The target is a peptidylprolyl isomerase, an enzyme that interconverts the cis and trans forms of peptide bonds preceding proline.

Target sequence: MGVNVEVLSPGDGQTYPKTGQTVVVHYTGTLANGKKFDSSRDRGVPFKFKIGKGEVIKGWDQGVAQMCVGERARLTCPPEVAYGPRGHPGVIPPNATLIFDVELLKVE

Starting nanobody sequence: QVQLQESGGGLVQAGGSLRLSCAVSGITFIISVAYWYRQAPGKQRELVAIIISSGRTEYADSAKGRFTISRDNTKNTVYLQMDNLKPEDTAVYYCNALINLREYWGQGTQVTVSS

The site on the target combined a hydrophobic pocket (Tyr27, Phe47, Val56, Ile57, Trp60 and Phe100), a loop from Tyr83 to Ile92, and charged neighbours such as Asp38, Arg43 and Glu55. Numbering is sequential along each chain and follows no antibody scheme.

All structures and binding changes were computed from a model's prediction of each interface, and none was measured.

## Design 1

Phe29Leu and Tyr35Met in CDR1 were combined with Arg102Tyr in CDR3. The starting nanobody had no reliable placement on the target, so the old contacts were unknown. Predicted affinity fell. The variant could not be placed reliably either, leaving no structural explanation.

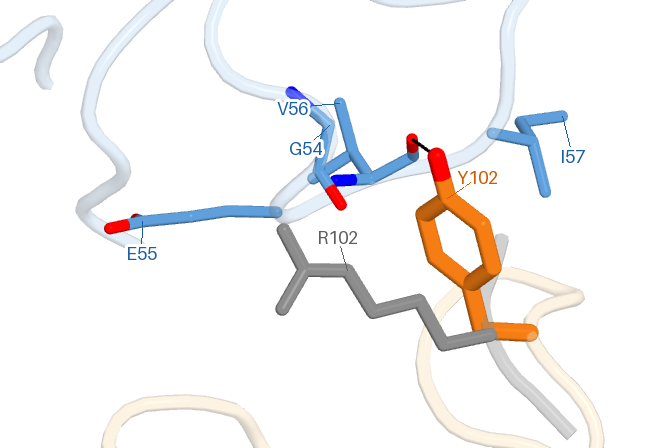
Arg102Tyr near target Glu55 and Val56, with the old binder overlaid on the new pose (old side chain gray, new orange, target residues blue). Here and below, any dashes link polar atoms that lie close in one sampled model; the description keeps to bonds found in a majority of the models.

## Design 2

Two arginines of the starting nanobody were replaced, through Arg56Ser in CDR2 and Arg102Lys. Predicted affinity stayed about level, and neither edit was kept. The pair removed one positive charge, and the binding mode remained uncertain.

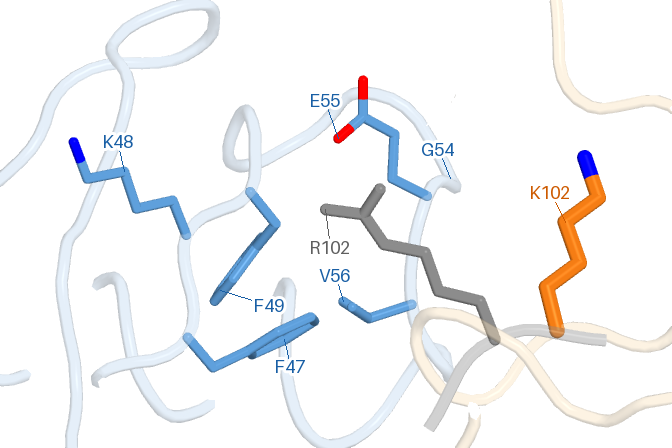
Arg102Lys with target Phe47, Gly54, Glu55 and Val56.

## Design 3

Leu98Phe and Glu103Tyr put two aromatic rings into CDR3, at positions whose partners were unknown. The result was a fall in predicted affinity. Added bulk or the lost negative charge could have been responsible, but there was no dependable pose to check.

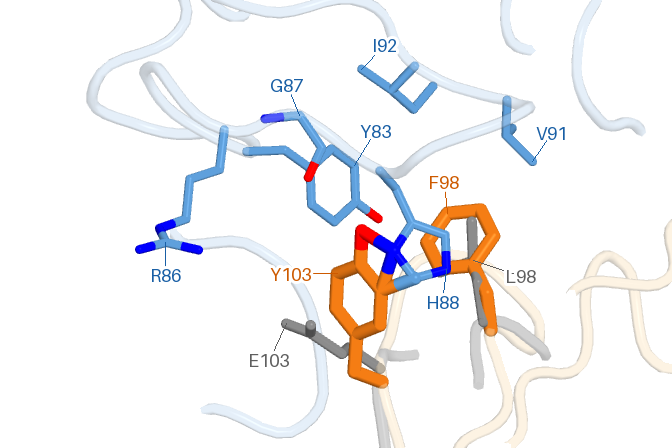
Leu98Phe and Glu103Tyr near target Tyr83, Arg86 and His88.

## Design 4

Tyr35Lys, Asn96Gly and Glu103Asp traded a ring for a charge, removed a side chain and shortened an acid. Predicted affinity fell, so the starting nanobody remained the working design. With no trustworthy contacts before or after, the cause was unclear.

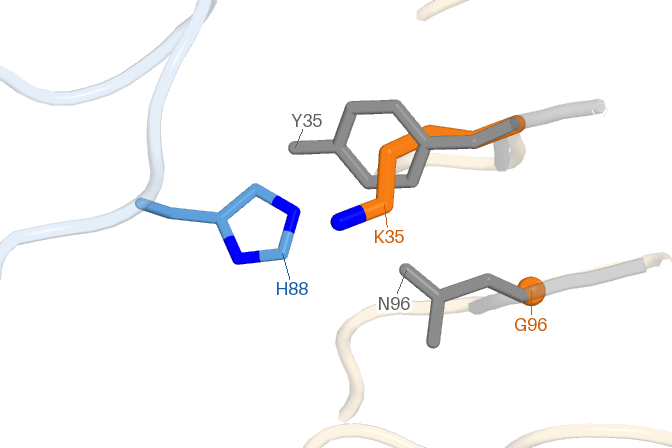
Tyr35Lys and Asn96Gly near target His88, with the old binder overlaid on the new pose.

## Design 5

Each CDR received one edit: Phe29Trp, Ile50Lys and Leu98Ile. Against the starting nanobody, predicted affinity fell. The pose was still unresolved, so a penalty for putting a charge at a hydrophobic position was only one possibility.

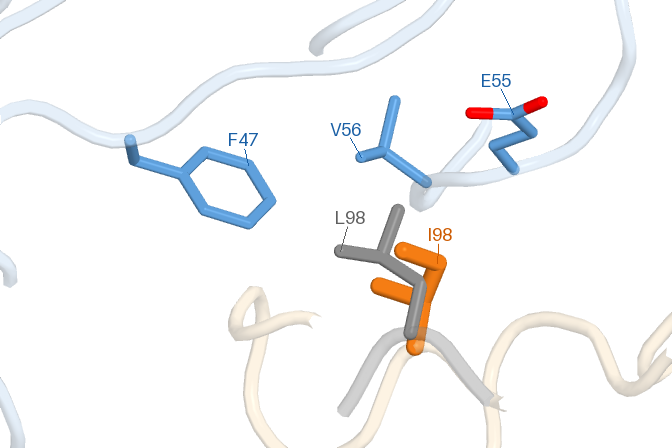
Leu98Ile with target Phe47, Glu55 and Val56, the old binder superimposed on the new pose.

## Design 6

Ile30Tyr added a ring to CDR1, while Ile52Leu and Leu101Ile moved the branch points of two aliphatic side chains. Predicted affinity rose, and this became the working design.

The model now settled on a pose. Binder Ile101 sat against target Tyr27, Val56, Ile57, Trp60 and Phe100, and its backbone hydrogen bonded to target Tyr83. Binder Leu52 only grazed target Val91, and binder Tyr30 had no consistent partner. An aliphatic side chain suits such a greasy pocket, which made Ile101 a plausible contributor, but the three edits were not separated.

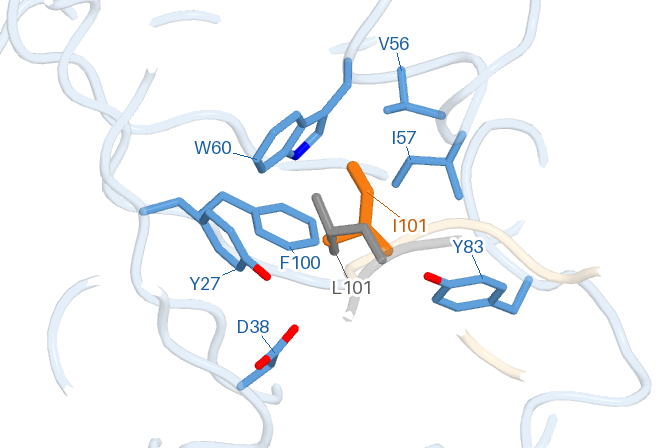
Leu101Ile among target Tyr27, Val56, Ile57, Trp60, Tyr83 and Phe100.

## Design 7

The edits were Tyr35Leu and Arg102Gln. The tyrosine had packed against target His88 and Pro89, hydrogen bonding to the histidine and to the proline's backbone. The arginine had lain along target Glu55 and hydrogen bonded to the Gly54 backbone.

Predicted affinity fell sharply, and the pose became uncertain. Leucine has neither a ring nor a hydroxyl, a likely cost, though losing the arginine's charge may also have mattered.

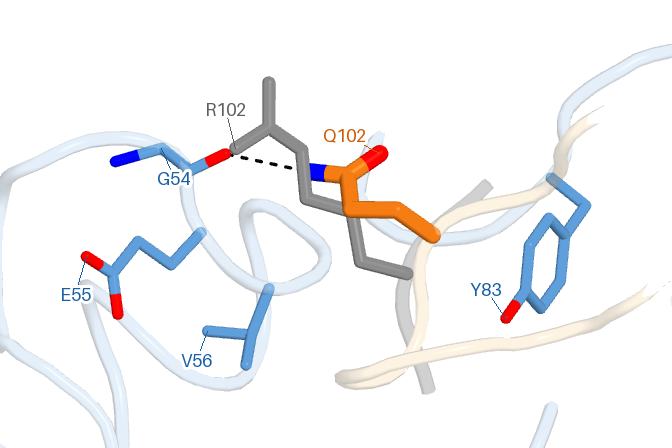
Arg102Gln beside target Gly54, Glu55, Val56 and Tyr83.

## Design 8

Val33Met, Ile101Leu and Arg102Tyr changed the residues that met target Val91, the pocket and Glu55, respectively. There was a fall in predicted affinity. No new contacts could be trusted, but the bulk of methionine or the rigid, uncharged tyrosine may have fitted poorly.

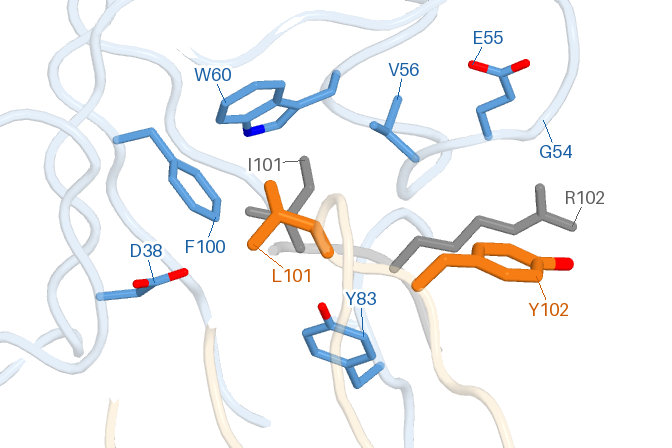
Ile101Leu and Arg102Tyr with target Glu55, Val56, Trp60 and Tyr83.

## Design 9

Leu98Pro replaced a residue resting on target Tyr83 and His88, and Asn100Tyr replaced one that hydrogen bonded to target Arg43 and touched Phe47. Predicted affinity fell, with no clear placement for the variant. Proline may have distorted CDR3, or tyrosine may have crowded the pocket's edge.

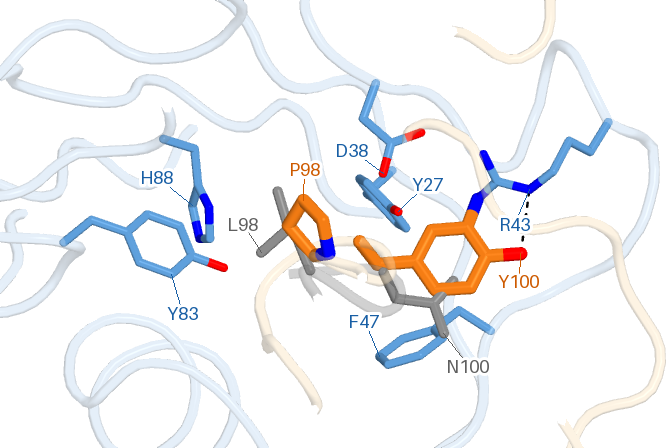
Leu98Pro and Asn100Tyr near target Arg43, Phe47, Tyr83 and His88.

## Design 10

Phe29Trp enlarged a residue with no stable target contact, and Leu52Tyr enlarged one that just brushed target Val91. Predicted affinity fell and the pose lost its definition. The sparse earlier contacts did not explain why.

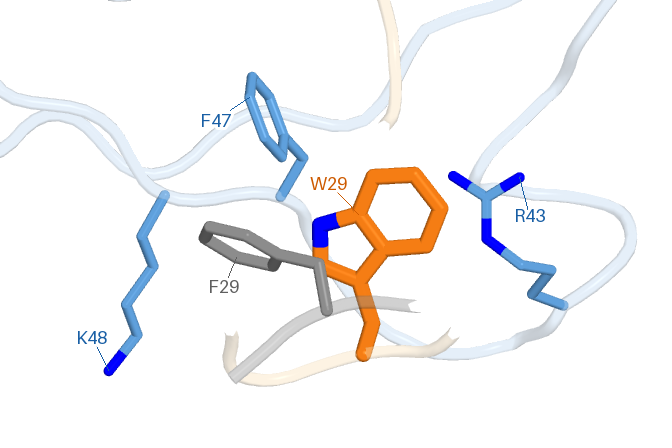
Phe29Trp with target Arg43, Phe47 and Lys48.

## Design 11

Ser32Ala and Tyr104His altered residues in glancing contact with target Asp38 and Glu55, respectively. Predicted affinity hardly moved, and the working design stayed as it was. Neither new residue held a contact, suggesting that the old ones had contributed little.

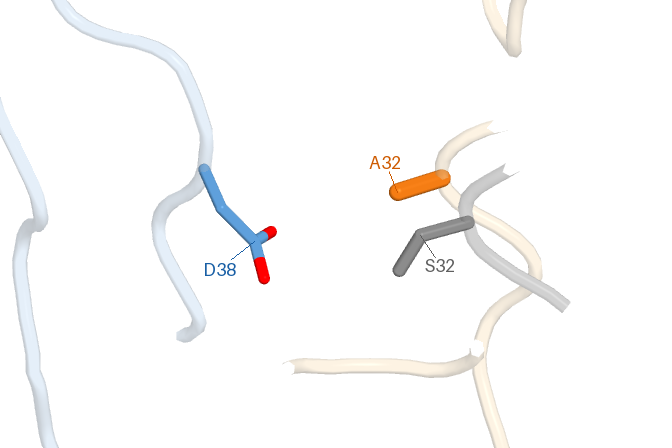
Ser32Ala near target Asp38.

## Design 12

Tyr35Met, Leu98Tyr and Tyr104Leu came together. The first two positions had covered target Tyr83, His88 and Pro89 between them, while the third had skimmed Glu55. A large fall in predicted affinity followed. No reliable pose remained, perhaps because both supports on the target loop were disturbed at once.

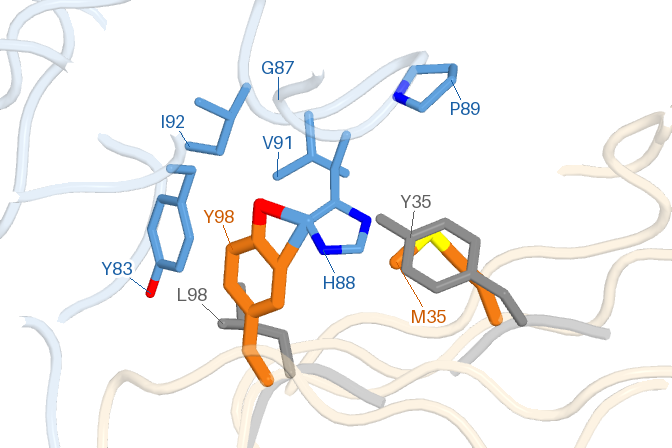
Tyr35Met and Leu98Tyr with target Tyr83, His88, Pro89 and Val91.

## Design 13

Tyr35Arg put a flexible cation where the ring had met target His88 and Pro89, and Leu98Val shortened the side chain lying on target Tyr83 and His88. Predicted affinity fell steeply. The new contacts were uncertain, but valine may have lacked reach, and arginine may have been unwelcome near target Arg86.

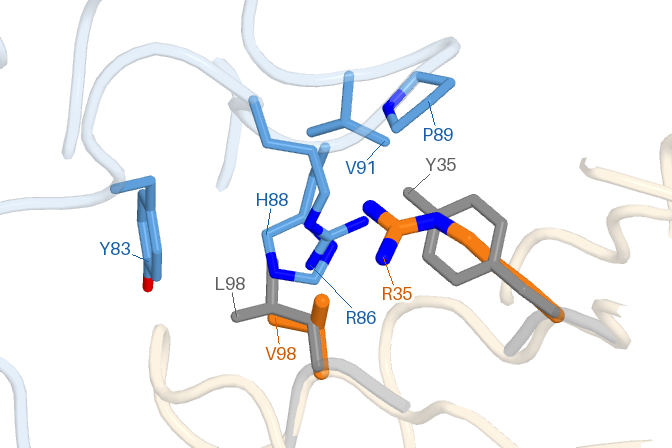
Tyr35Arg and Leu98Val near target Tyr83, Arg86 and His88, with the variant overlaid on the earlier pose.

## Design 14

Ser32Leu was paired with Asn100Gln. The serine had scarcely reached target Asp38, while the asparagine had hydrogen bonded to target Arg43 and leaned on Phe47. Predicted affinity rose substantially, and both edits were carried forward.

Binder Leu32 now packed against target Asp38. Binder Gln100 kept the contact with target Phe47 but lost the bond to Arg43. The longer side chains probably filled the interface better, although their separate shares were unknown.

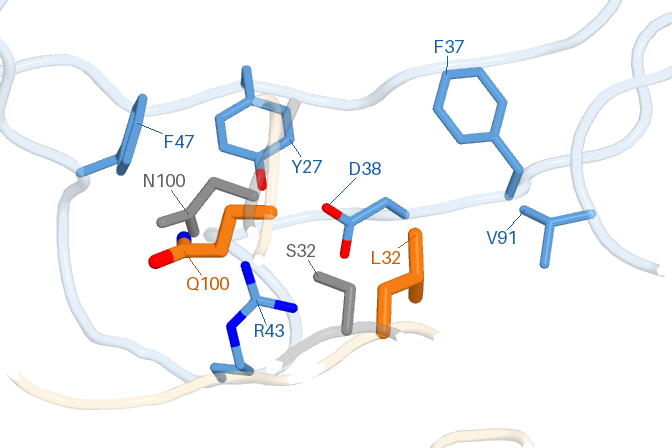
Ser32Leu and Asn100Gln with target Tyr27, Asp38, Arg43 and Phe47.

## Design 15

Val33Ile enlarged the residue against target Val91, and Tyr35Pro removed the ring that lay on target His88 and Pro89 and bonded to the latter's backbone. Predicted affinity fell by a wide margin, leaving no dependable pose. Losing the tyrosine was again a likely cause, possibly compounded by backbone strain or crowding at binder position 33.

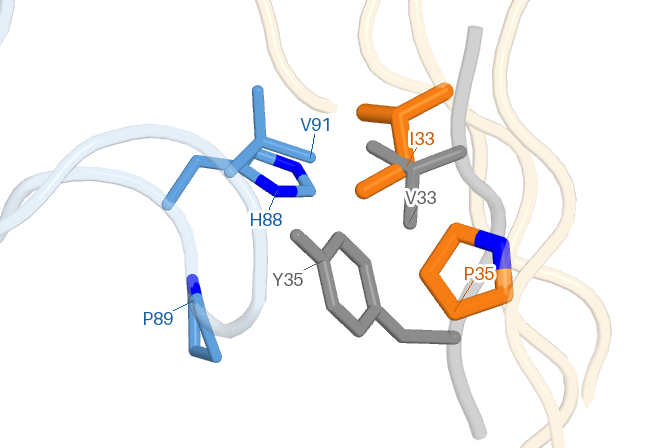
Val33Ile and Tyr35Pro beside target His88, Pro89 and Val91.

## Design 16

Ile101Leu changed the pocket residue, then touching target Tyr27, Phe47, Val56, Ile57 and Trp60. Arg102Lys changed its neighbour, which formed a salt bridge with target Glu55. Predicted affinity was essentially unchanged, and the edits were not adopted.

The leucine retained target Val56, Trp60 and the backbone bond to Tyr83. The lysine lay along target Glu55 and bonded to the Gly54 backbone. Preserving hydrophobicity and charge seemed sufficient here, a reason not to credit isoleucine alone for design 6.

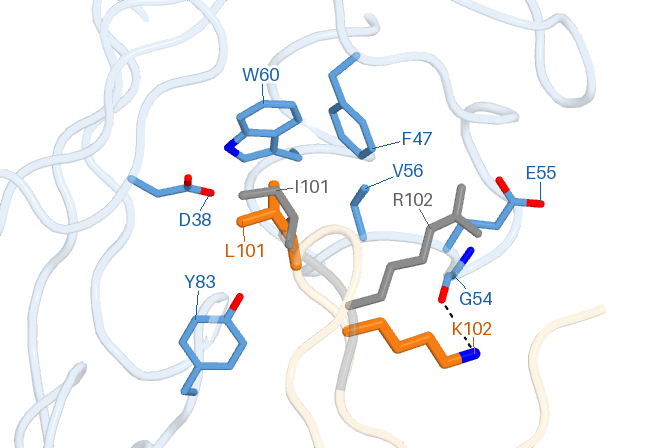
Ile101Leu and Arg102Lys with target Gly54, Glu55, Val56 and Trp60.

## Design 17

Leu98Met replaced the residue on target Tyr83 and His88, and Ile101Val trimmed the pocket residue by one carbon. Predicted affinity fell.

Methionine added contacts with target Phe37 and Ile92, valine kept the same pocket partners, and binder Glu103 gained a hydrogen bond to target His88. The contacts therefore did not explain the loss. Valine may have filled the pocket less snugly, or methionine's flexibility may have carried a cost.

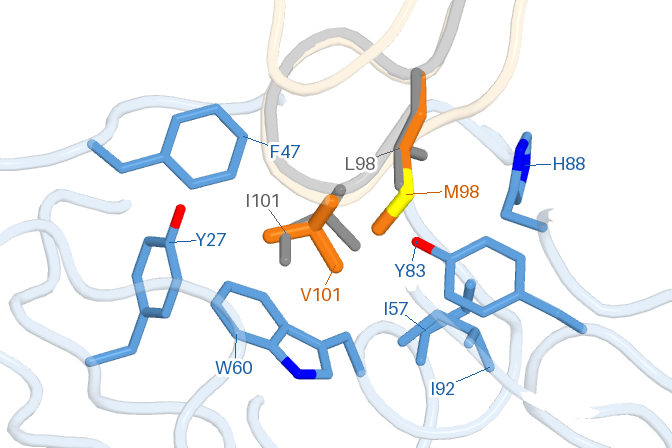
Leu98Met and Ile101Val among target Tyr27, Trp60, Tyr83, His88 and Ile92.

## Design 18

Val33Ala shortened the residue packed against target Val91, and Glu103Asp shortened the acid that paired with target Arg86 and touched His88. Predicted affinity rose strongly, making this the working design.

The aspartate kept both interactions, while the alanine only just reached target Val91. Binder Leu98 now met Val91, binder Arg102 reached target Val56, and binder Ile101 gained a backbone-to-backbone hydrogen bond with target Ile57. One or both smaller residues may have let CDR3 seat more closely.

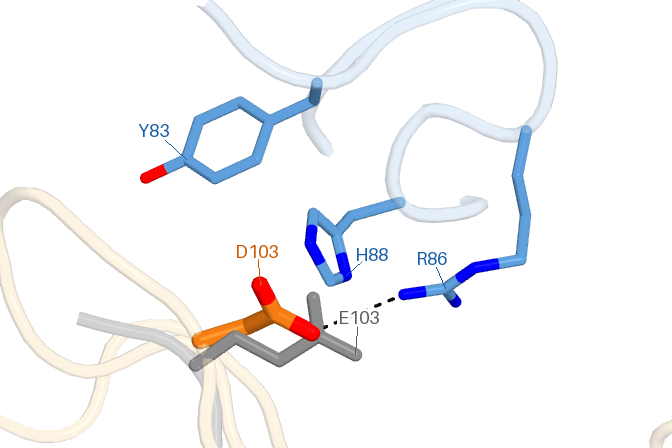
Glu103Asp with target Tyr83, Arg86 and His88.

## Design 19

Tyr30Gly removed a ring that by now rested on target Arg43, and Leu32Gln made the residue against target Asp38 polar. Predicted affinity fell heavily, and the edits were dropped.

Glycine held no contact, while glutamine bonded to the backbone of target Phe37. Binder Phe29 picked up target Arg43 and Val45, and binder Gln100 also reached Arg43. However, binder Leu98 left target Tyr83, and binder Gln100 and Ile101 lost their hydrogen bonds to target Tyr27 and Ile57. CDR1 packing may thus have helped hold CDR3 in place.

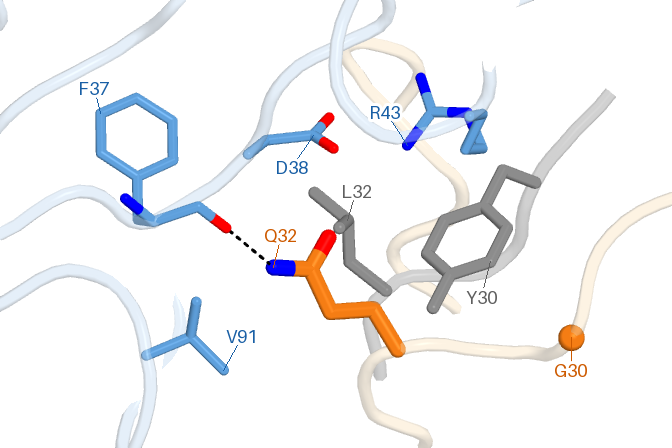
Tyr30Gly and Leu32Gln near target Phe37, Asp38 and Arg43.

## What the predictions favored

Design 18 was the best overall, with predicted affinity far above the start and a confidently modelled interface. It carried Ile30Tyr, Ser32Leu, Val33Ala, Ile52Leu, Asn100Gln, Leu101Ile and Glu103Asp.

Final sequence: QVQLQESGGGLVQAGGSLRLSCAVSGITFYILAAYWYRQAPGKQRELVAIILSSGRTEYADSAKGRFTISRDNTKNTVYLQMDNLKPEDTAVYYCNALIQIRDYWGQGTQVTVSS

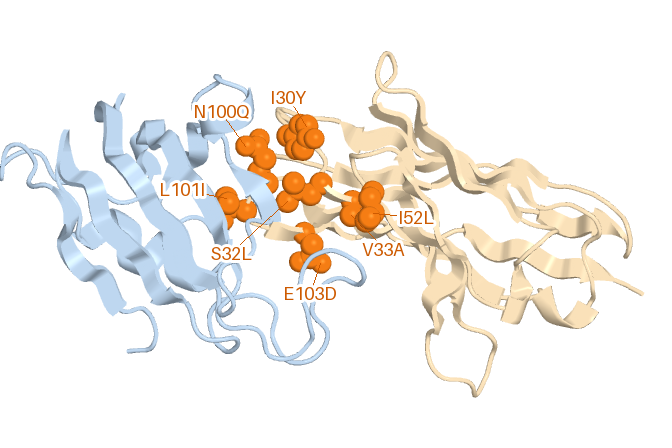
The final complex, with the target pale blue, the binder pale orange and side chains that differ from the start as orange spheres.

The predictions favored a CDR3 with isoleucine, or possibly leucine, at position 101, filling the pocket while its backbone hydrogen bonded to the target. Around it they favored leucine at 98 against target Tyr83, His88 and Val91, glutamine at 100 reaching target Tyr27 and Phe47, a positive residue at 102 beside target Glu55, and a short acid at 103 paired with target Arg86.

On the target loop, binder Tyr35 supplied a ring and a hydroxyl for His88 and Pro89. Binder Leu47, Ile50 and Leu52 added hydrophobic packing on target Pro89 or Gly90, and binder Tyr37 hydrogen bonded to target Arg86. In CDR1, the preferred design had rings at 29 and 30 against target Phe47 and Arg43, leucine at 32 against target Asp38, and a small residue at 33.

Since every design combined edits, the cautions were inferences. The predictions argued against replacing binder Tyr35, removing the charge at 102, exchanging Leu98, or stripping the packing from positions 30 and 32 together.